Scientist: Which surface does this 63-residue minibinder cover? The target is a rubrerythrin diiron-binding domain-containing protein from an Elusimicrobiota bacterium.

Target: MPPTTGAPLTCRISDRYPHMDPKQLIQQLVNEESGDVSLYAREAELFARKIVDGRRIAETFSRFSAEEASHLKVLSAIAGGDVSIKRREIGVGSSLTLALKVHEERESDSIRLYNDLSASLEDQAHKIMLKGVIDQEKSHLETIRKYLKAIRASKREE

Starting binder: MTKKERRKQIKLIKAAFDFAEYLMTLALSMKDVDNGIKTFKIGIKVTKDLSKLIANGEVSDEE

The predicted pose of the binder on its target:
């Protein structure tokens, strides 16, 4: 049975745990970033083979995977050492539109969690690194939204 | 500040500059000029903000 907290559908993780421990936030973000590293890499391989003109998307997702890996290094530095990575098997679907929608939500959630982490930390060097991470996630989100817009425009012209 | 705290701070600052360097190096390899410029600017901003922190005496860059 999946656990249900009874929280409203609009309640975000940060709203349910408004003073989440920085360690808890770091571990949550490590888990999400580690998942994104794998997911983006596997999707890049799949879309290069399975989507017409998919090389460009595959190159983009491969870059995003590498960038998410660099975020793990930032999180480790903030935590003062190695962090625990729990590997999750995330299913890779063959639909580009679905993958982009999933990533749009994941990138948005990560931005919120990174903002919460930055707000919970007092060290200015931490905040500076996290600002760089957040700006990179916003760039990912912008790129994902451009692809979704292009797909929607293409479907209307059909 | 203790010697241990100073060493941790130096390690953190080094990691932050390594991150900024990574972003700028990645940006130079990108074929997409607009995204390359955005990525490079993020690295520059991290570098500038860290330099201000050091210049104001709030952290140390010495080993």
């Amino acid at each position: 049975m999946p656990p249900t907290t009874g929280a409203p559908l609009t309640c975000r993780i940060s709203d349910r745990y408004p003073h989440m421990d920085p360690k808890q936030l770091i571990q949550q973000l490590v888990n999400e970033e580690s998942g994104d590293v794998s997911l983006y890499a596997r999707e890049a391989e799949l879309f290069a083979r399975k989507i017409v003109d998919g090389r460009r998307i595959a190159e983009t997702f491969s870059r995003f995977s590498a960038e998410e890996a660099s975020h793990l290094k930032v999180l480790s530095a903030i935590a003062g050492g190695d962090v625990s990575i729990k590997r999750r098997e995330i299913g890779v679907g063959s639909s580009l539109t679905l993958a982009l929608k999933v990533h749009e939500e994941r990138e948005s959630d990560s931005i919120r969690l990174y903002n919460d982490l930055s707000a919970s930390l007092e060290d200015q060097a931490h905040k500076i690194m996290l600002k760089g991470v957040i700006d990179q996630e916003k760039s990912h989100l912008e790129t994902i939204r451009k692809y979704l817009k292009a797909i929607r425009a293409s479907k209307r012209e059909e | 500040m203790t010697k241990k705290e100073r060493r941790k701070q130096i390690k953190l600052i080094k990691a932050a500059f390594d991150f900024a360097e990574y972003l700028m190096t990645l940006a130079l390899s990108m074929k997409d000029v607009d995204n390359g410029i955005k990525t490079f600017k993020i690295g520059i901003k991290v570098t500038k903000d860290l330099s201000k922190l050091i210049a104001n005496g709030e952290v140390s860059d010495e080993e």

Colleague: Its two helices cover a mostly helical face, with a nonpolar patch around the target's Val74, Ile128, Met129 and Gly132, flanked by charged residues such as Arg63 and Glu142. All structures and outcomes here are computed, not measured.

Scientist: Is the L23N mutant a stronger binder than the starting design?

Colleague: No, it is predicted to be weaker. In helix 1, Leu23 rests against the target's Gln136. Asparagine hydrogen-bonds to that residue instead, which apparently does not repay the lost nonpolar packing.

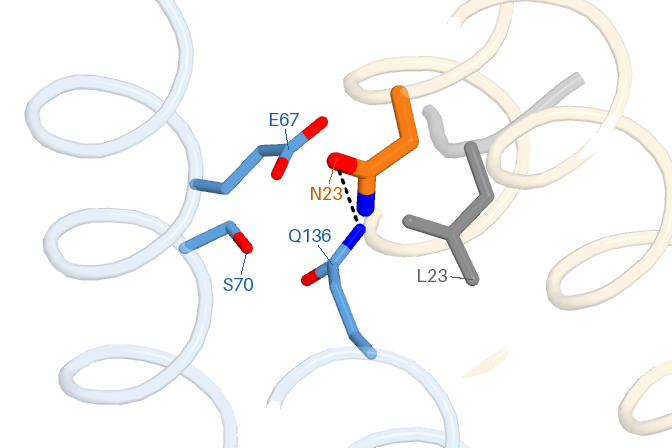
L23N near the target's Glu67, Ser70 and Gln136, with the old side chain gray, the new one orange and target residues blue. Each close-up shows one of several predicted models, with close polar atoms joined by dashes; the text goes by what most predictions agree on, which may be fewer bonds.

Scientist: Estimate whether I42L improves, impairs or maintains binding.

Colleague: It likely impairs it severely. Ile42, in helix 2, fits against the target's Gly132, Asp135 and Gln136. Leucine yields no reliable pose despite its equal size, so branching may matter.

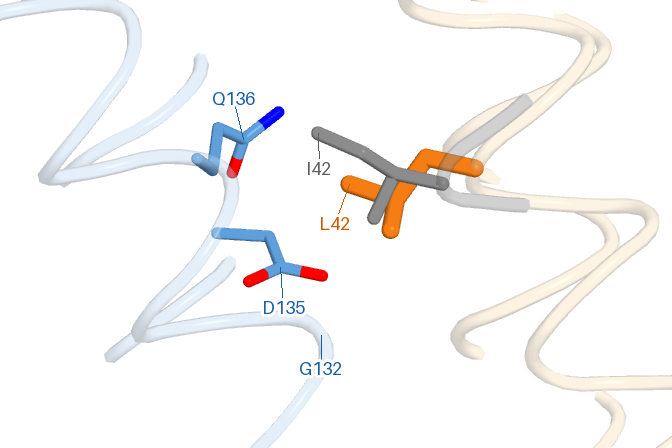
I42L beside the target's Gly132, Asp135 and Gln136.

Scientist: Is V46D harmful or helpful?

Colleague: Very harmful, the predictions suggest. Val46, in helix 2, only grazes the target's Ile128 and Gly132, but aspartate leaves the placement uncertain. A charge probably suits this nonpolar spot poorly.

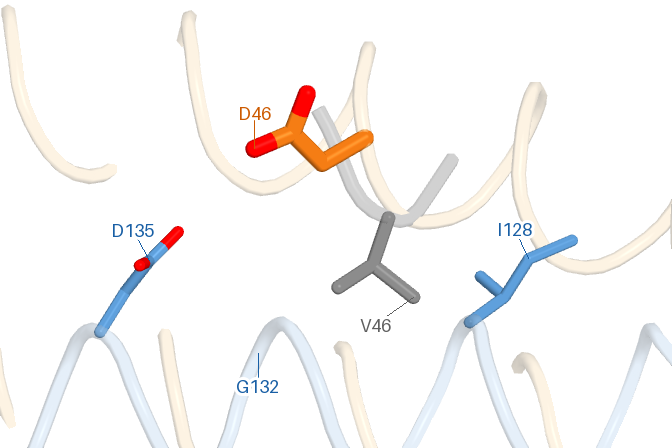
V46D laid onto the earlier pose, near the target's Ile128, Gly132 and Asp135.

Scientist: Does T47L improve binding, or is it a liability?

Colleague: It's a predicted liability. Neither residue at this helix 2 position keeps contact with the target, so the contacts offer no explanation.

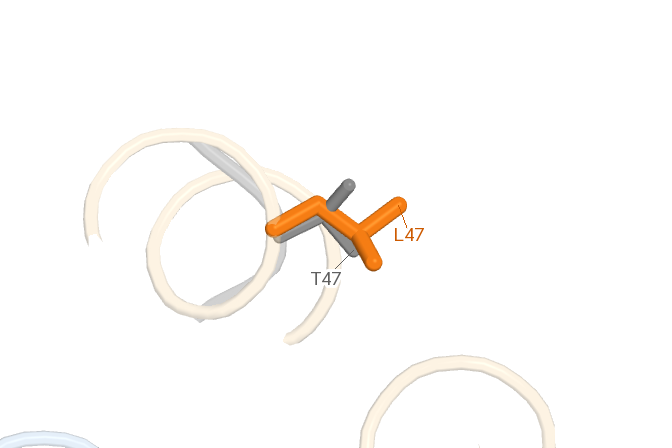
T47L, with no target residue close enough to draw.

Scientist: Is A15G a gain-of-affinity edit?

Colleague: No, predicted affinity falls sharply. Ala15 just brushes the target's Ala77 and Met129, yet glycine gives no dependable pose. Its flexibility may destabilize helix 1.

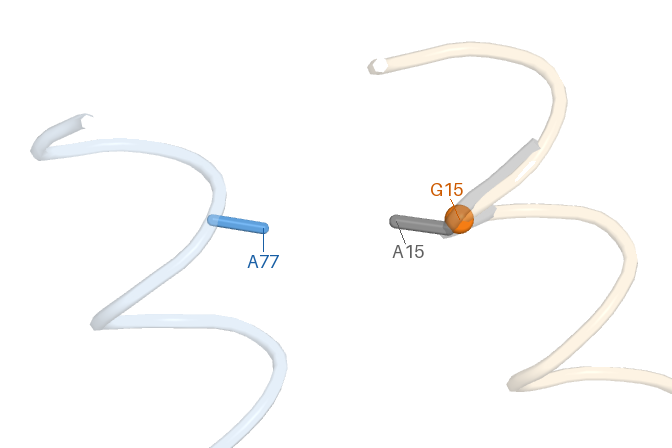
A15G near the target's Ala77.

Scientist: Tell me whether the L12V mutant gains or loses affinity.

Colleague: It gains a great deal of predicted affinity. Leu12, in helix 1, contacts the target's Ala77, Ala125, His126 and Met129, while valine keeps only Ala125 and His126. Perhaps the shorter side chain relieves crowding. This becomes the running best.

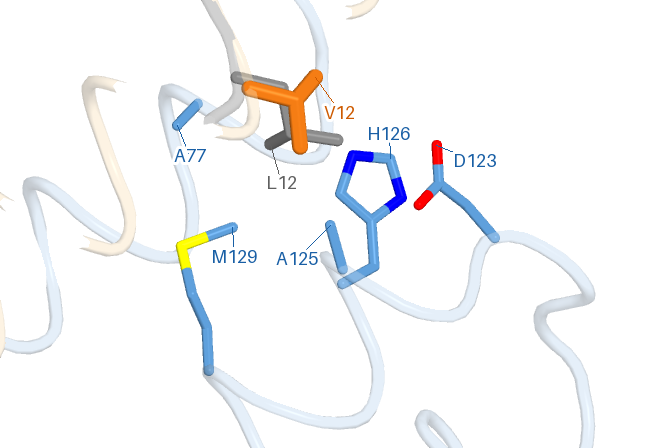
L12V among the target's Ala77, Asp123, Ala125, His126 and Met129.

Scientist: Is M30P stronger than the running best?

Colleague: No, far weaker in the prediction. Met30, in the loop between the helices, leans on the target's Arg63. Proline produces no credible pose, possibly because it constrains the loop and cannot reach as far.

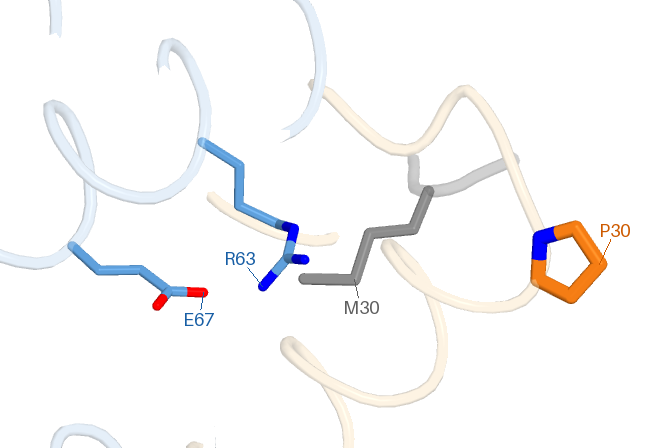
M30P laid onto the earlier pose, near the target's Arg63 and Glu67.

Scientist: How would you estimate the effect of V46A on binding?

Colleague: It likely impairs it greatly. In the running best, Val46 packs against the target's Ile128, which alanine hardly reaches. The binder's Tyr22 also loses its hydrogen bond to the target's Ala66 backbone, and its Leu53 loses contact with Ala125. Together with V46D, this suggests a need for nonpolar bulk.

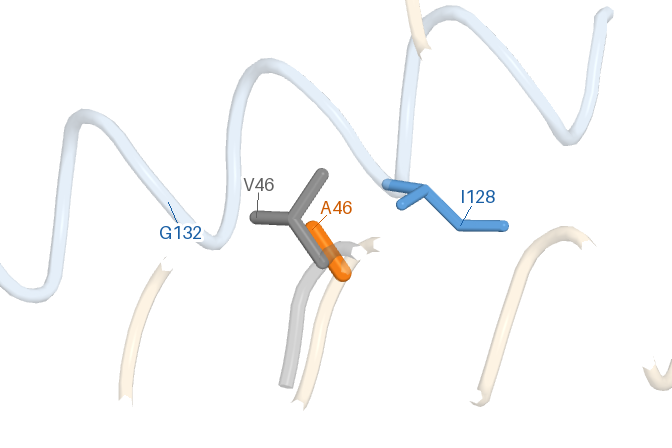
V46A beside the target's Ile128 and Gly132.

Scientist: Are D32E and I42L together harmful or helpful?

Colleague: Very harmful, by prediction. In the loop, Glu32 forms a salt bridge with the target's Arg56, which Asp32 scarcely touches, and the binder's Lys38 gains a hydrogen bond to the target's Ser139. Leu42 keeps the target's Gly132 and Gln136 but loses Asp135. I42L is the likelier cause, given its earlier result alone.

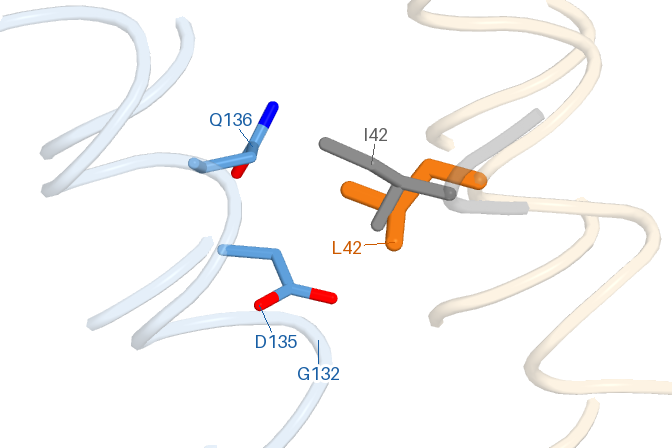
I42L in the double mutant, beside the target's Gly132, Asp135 and Gln136.

Scientist: Does N35E improve binding, or is it a liability?

Colleague: It improves predicted binding. Asn35, in helix 2, only skims the target's Arg63, Ser139 and Thr143. Glutamate packs against Arg63, forms a salt bridge with it and hydrogen-bonds to Thr143. The complementary charge plausibly helps, and N35E joins L12V in the running best.

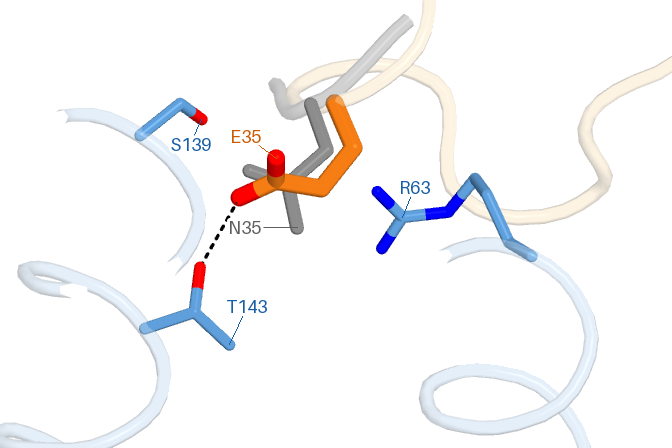
N35E near the target's Arg63, Ser139 and Thr143.

Scientist: Does pairing L53V with E63V raise affinity?

Colleague: No, it reduces predicted affinity. Leu53, in helix 2, covers the target's Gln124, Ala125 and Ile128, whereas valine merely brushes Gln124 and Ile128. The binder's terminal position 63 makes no lasting contact either way. Lost packing is plausible, though this mutant cannot separate the edits.

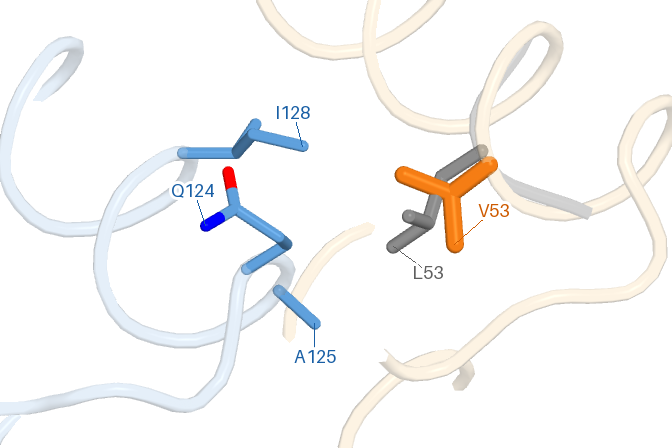
L53V near the target's Gln124, Ala125 and Ile128.

Scientist: Tell me whether L53S alone gains or loses affinity.

Colleague: It loses predicted affinity. Serine also barely reaches the target's Gln124 and Ile128, although the binder's Val12 regains contact with the target's Ala125. Both replacements point to leucine's reach being useful.

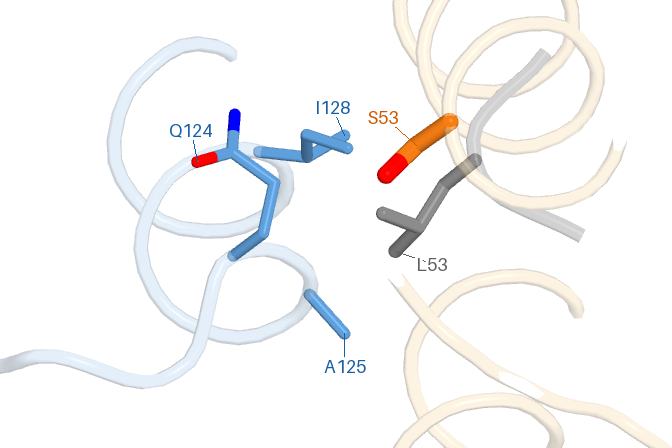
L53S near the target's Gln124, Ala125 and Ile128.

Scientist: Is F19Y stronger than the running best?

Colleague: No, it is predicted to be about equivalent. Phe19, in helix 1, lies on the target's Val74, Gly132 and Val133. Tyrosine keeps these, packs against Gln136, and hydrogen-bonds to Gln136 and the Gly132 and Val133 backbones. The cost of burying a hydroxyl may cancel those gains. Phenylalanine stays.

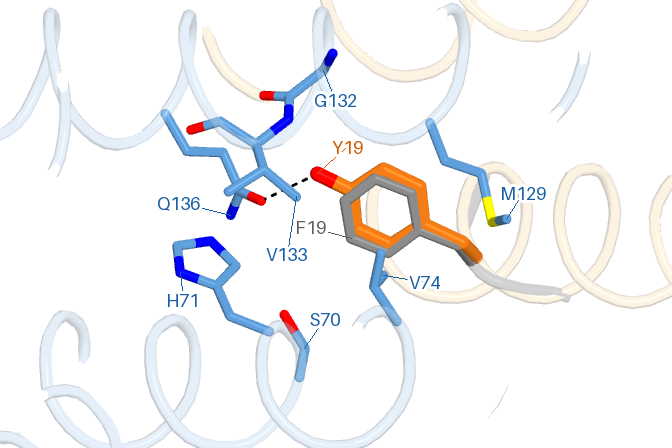
F19Y amid target residues including Val74, Gly132, Val133 and Gln136.

Scientist: What is your estimate for F19H?

Colleague: It likely impairs binding. Histidine retains only the target's Val74, and the binder's Tyr22 loses its hydrogen bond to the target's Ala66 backbone. The smaller, more polar ring probably fills this patch less well.

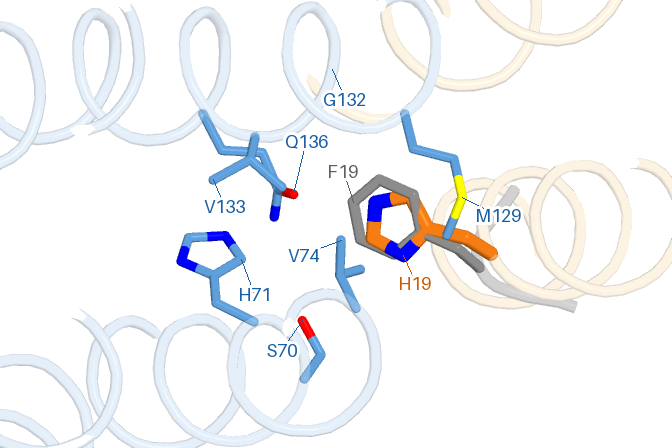
F19H amid target residues including Val74, Gly132 and Val133.

Scientist: Is E21I harmful or helpful?

Colleague: Neither, the predictions suggest. Neither side chain at this helix 1 position steadily touches the target, and Glu21 stays.

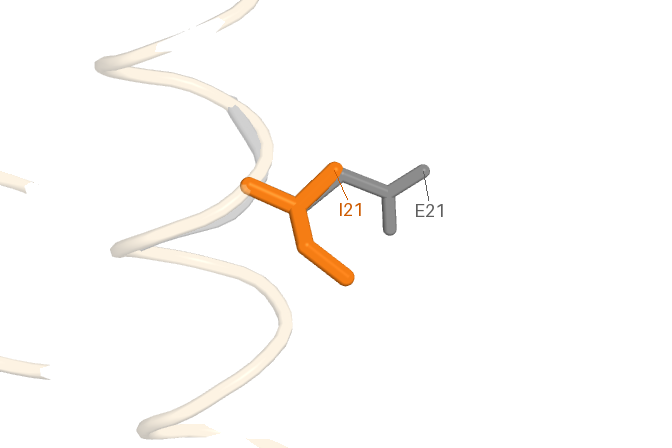
E21I, with no target residue near enough to show.

Scientist: Do M30Y and E35D together improve binding, or are they a liability?

Colleague: They improve predicted binding and are kept. Like methionine, Tyr30 rests on the target's Arg63, and it adds a hydrogen bond to Glu67. Asp35 preserves the packing and salt bridge with Arg63 but loses the bond to Thr143. The binder's Phe19, Leu26 and Thr39 gain contacts with the target's Ser70, Ala66 and Glu67, respectively, while its Tyr22 loses the Ala66 hydrogen bond. Neither edit can be credited alone.

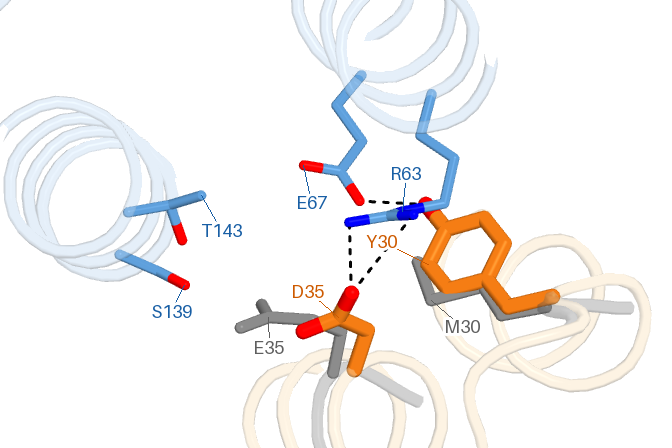
M30Y and E35D near the target's Arg63, Glu67, Ser139 and Thr143.

Scientist: Which design is best overall?

Colleague: That last mutant, carrying L12V, M30Y and N35D relative to the start. It is predicted to bind far better, with a confidently modelled interface.

Final binder: MTKKERRKQIKVIKAAFDFAEYLMTLALSYKDVDDGIKTFKIGIKVTKDLSKLIANGEVSDEE

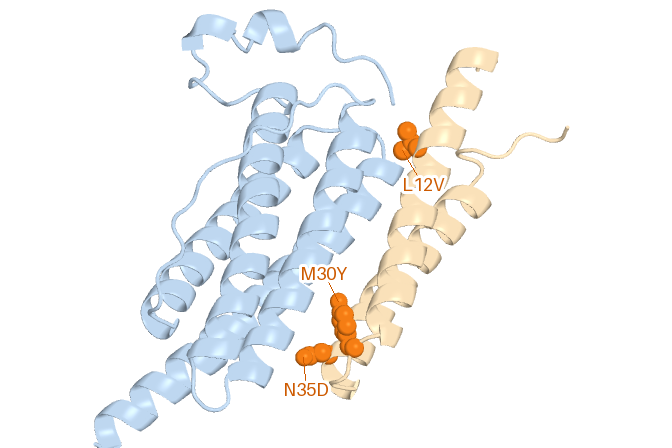
The final complex, with the target pale blue, the binder pale orange and side chains differing from the start as orange spheres.

Scientist: So what does this target want from a binder?

Colleague: The predictions favor a closely fitted nonpolar core: compact Val12 by the target's His126, phenylalanine or tyrosine at 19 over its Val74, Gly132 and Val133, Leu23 and Ile42 against its Gln136, and Val46 and Leu53 near its Ile128. At the edge, they favor an acidic residue at 35 facing the target's Arg63, with Tyr30 reaching its Glu67, though tyrosine appears only alongside Asp35.

They argue against glycine at 15, proline at 30, leucine at 42 or 47, and smaller or charged replacements at 19, 23, 46 and 53. Extra hydrogen bonds alone do not ensure better predicted binding.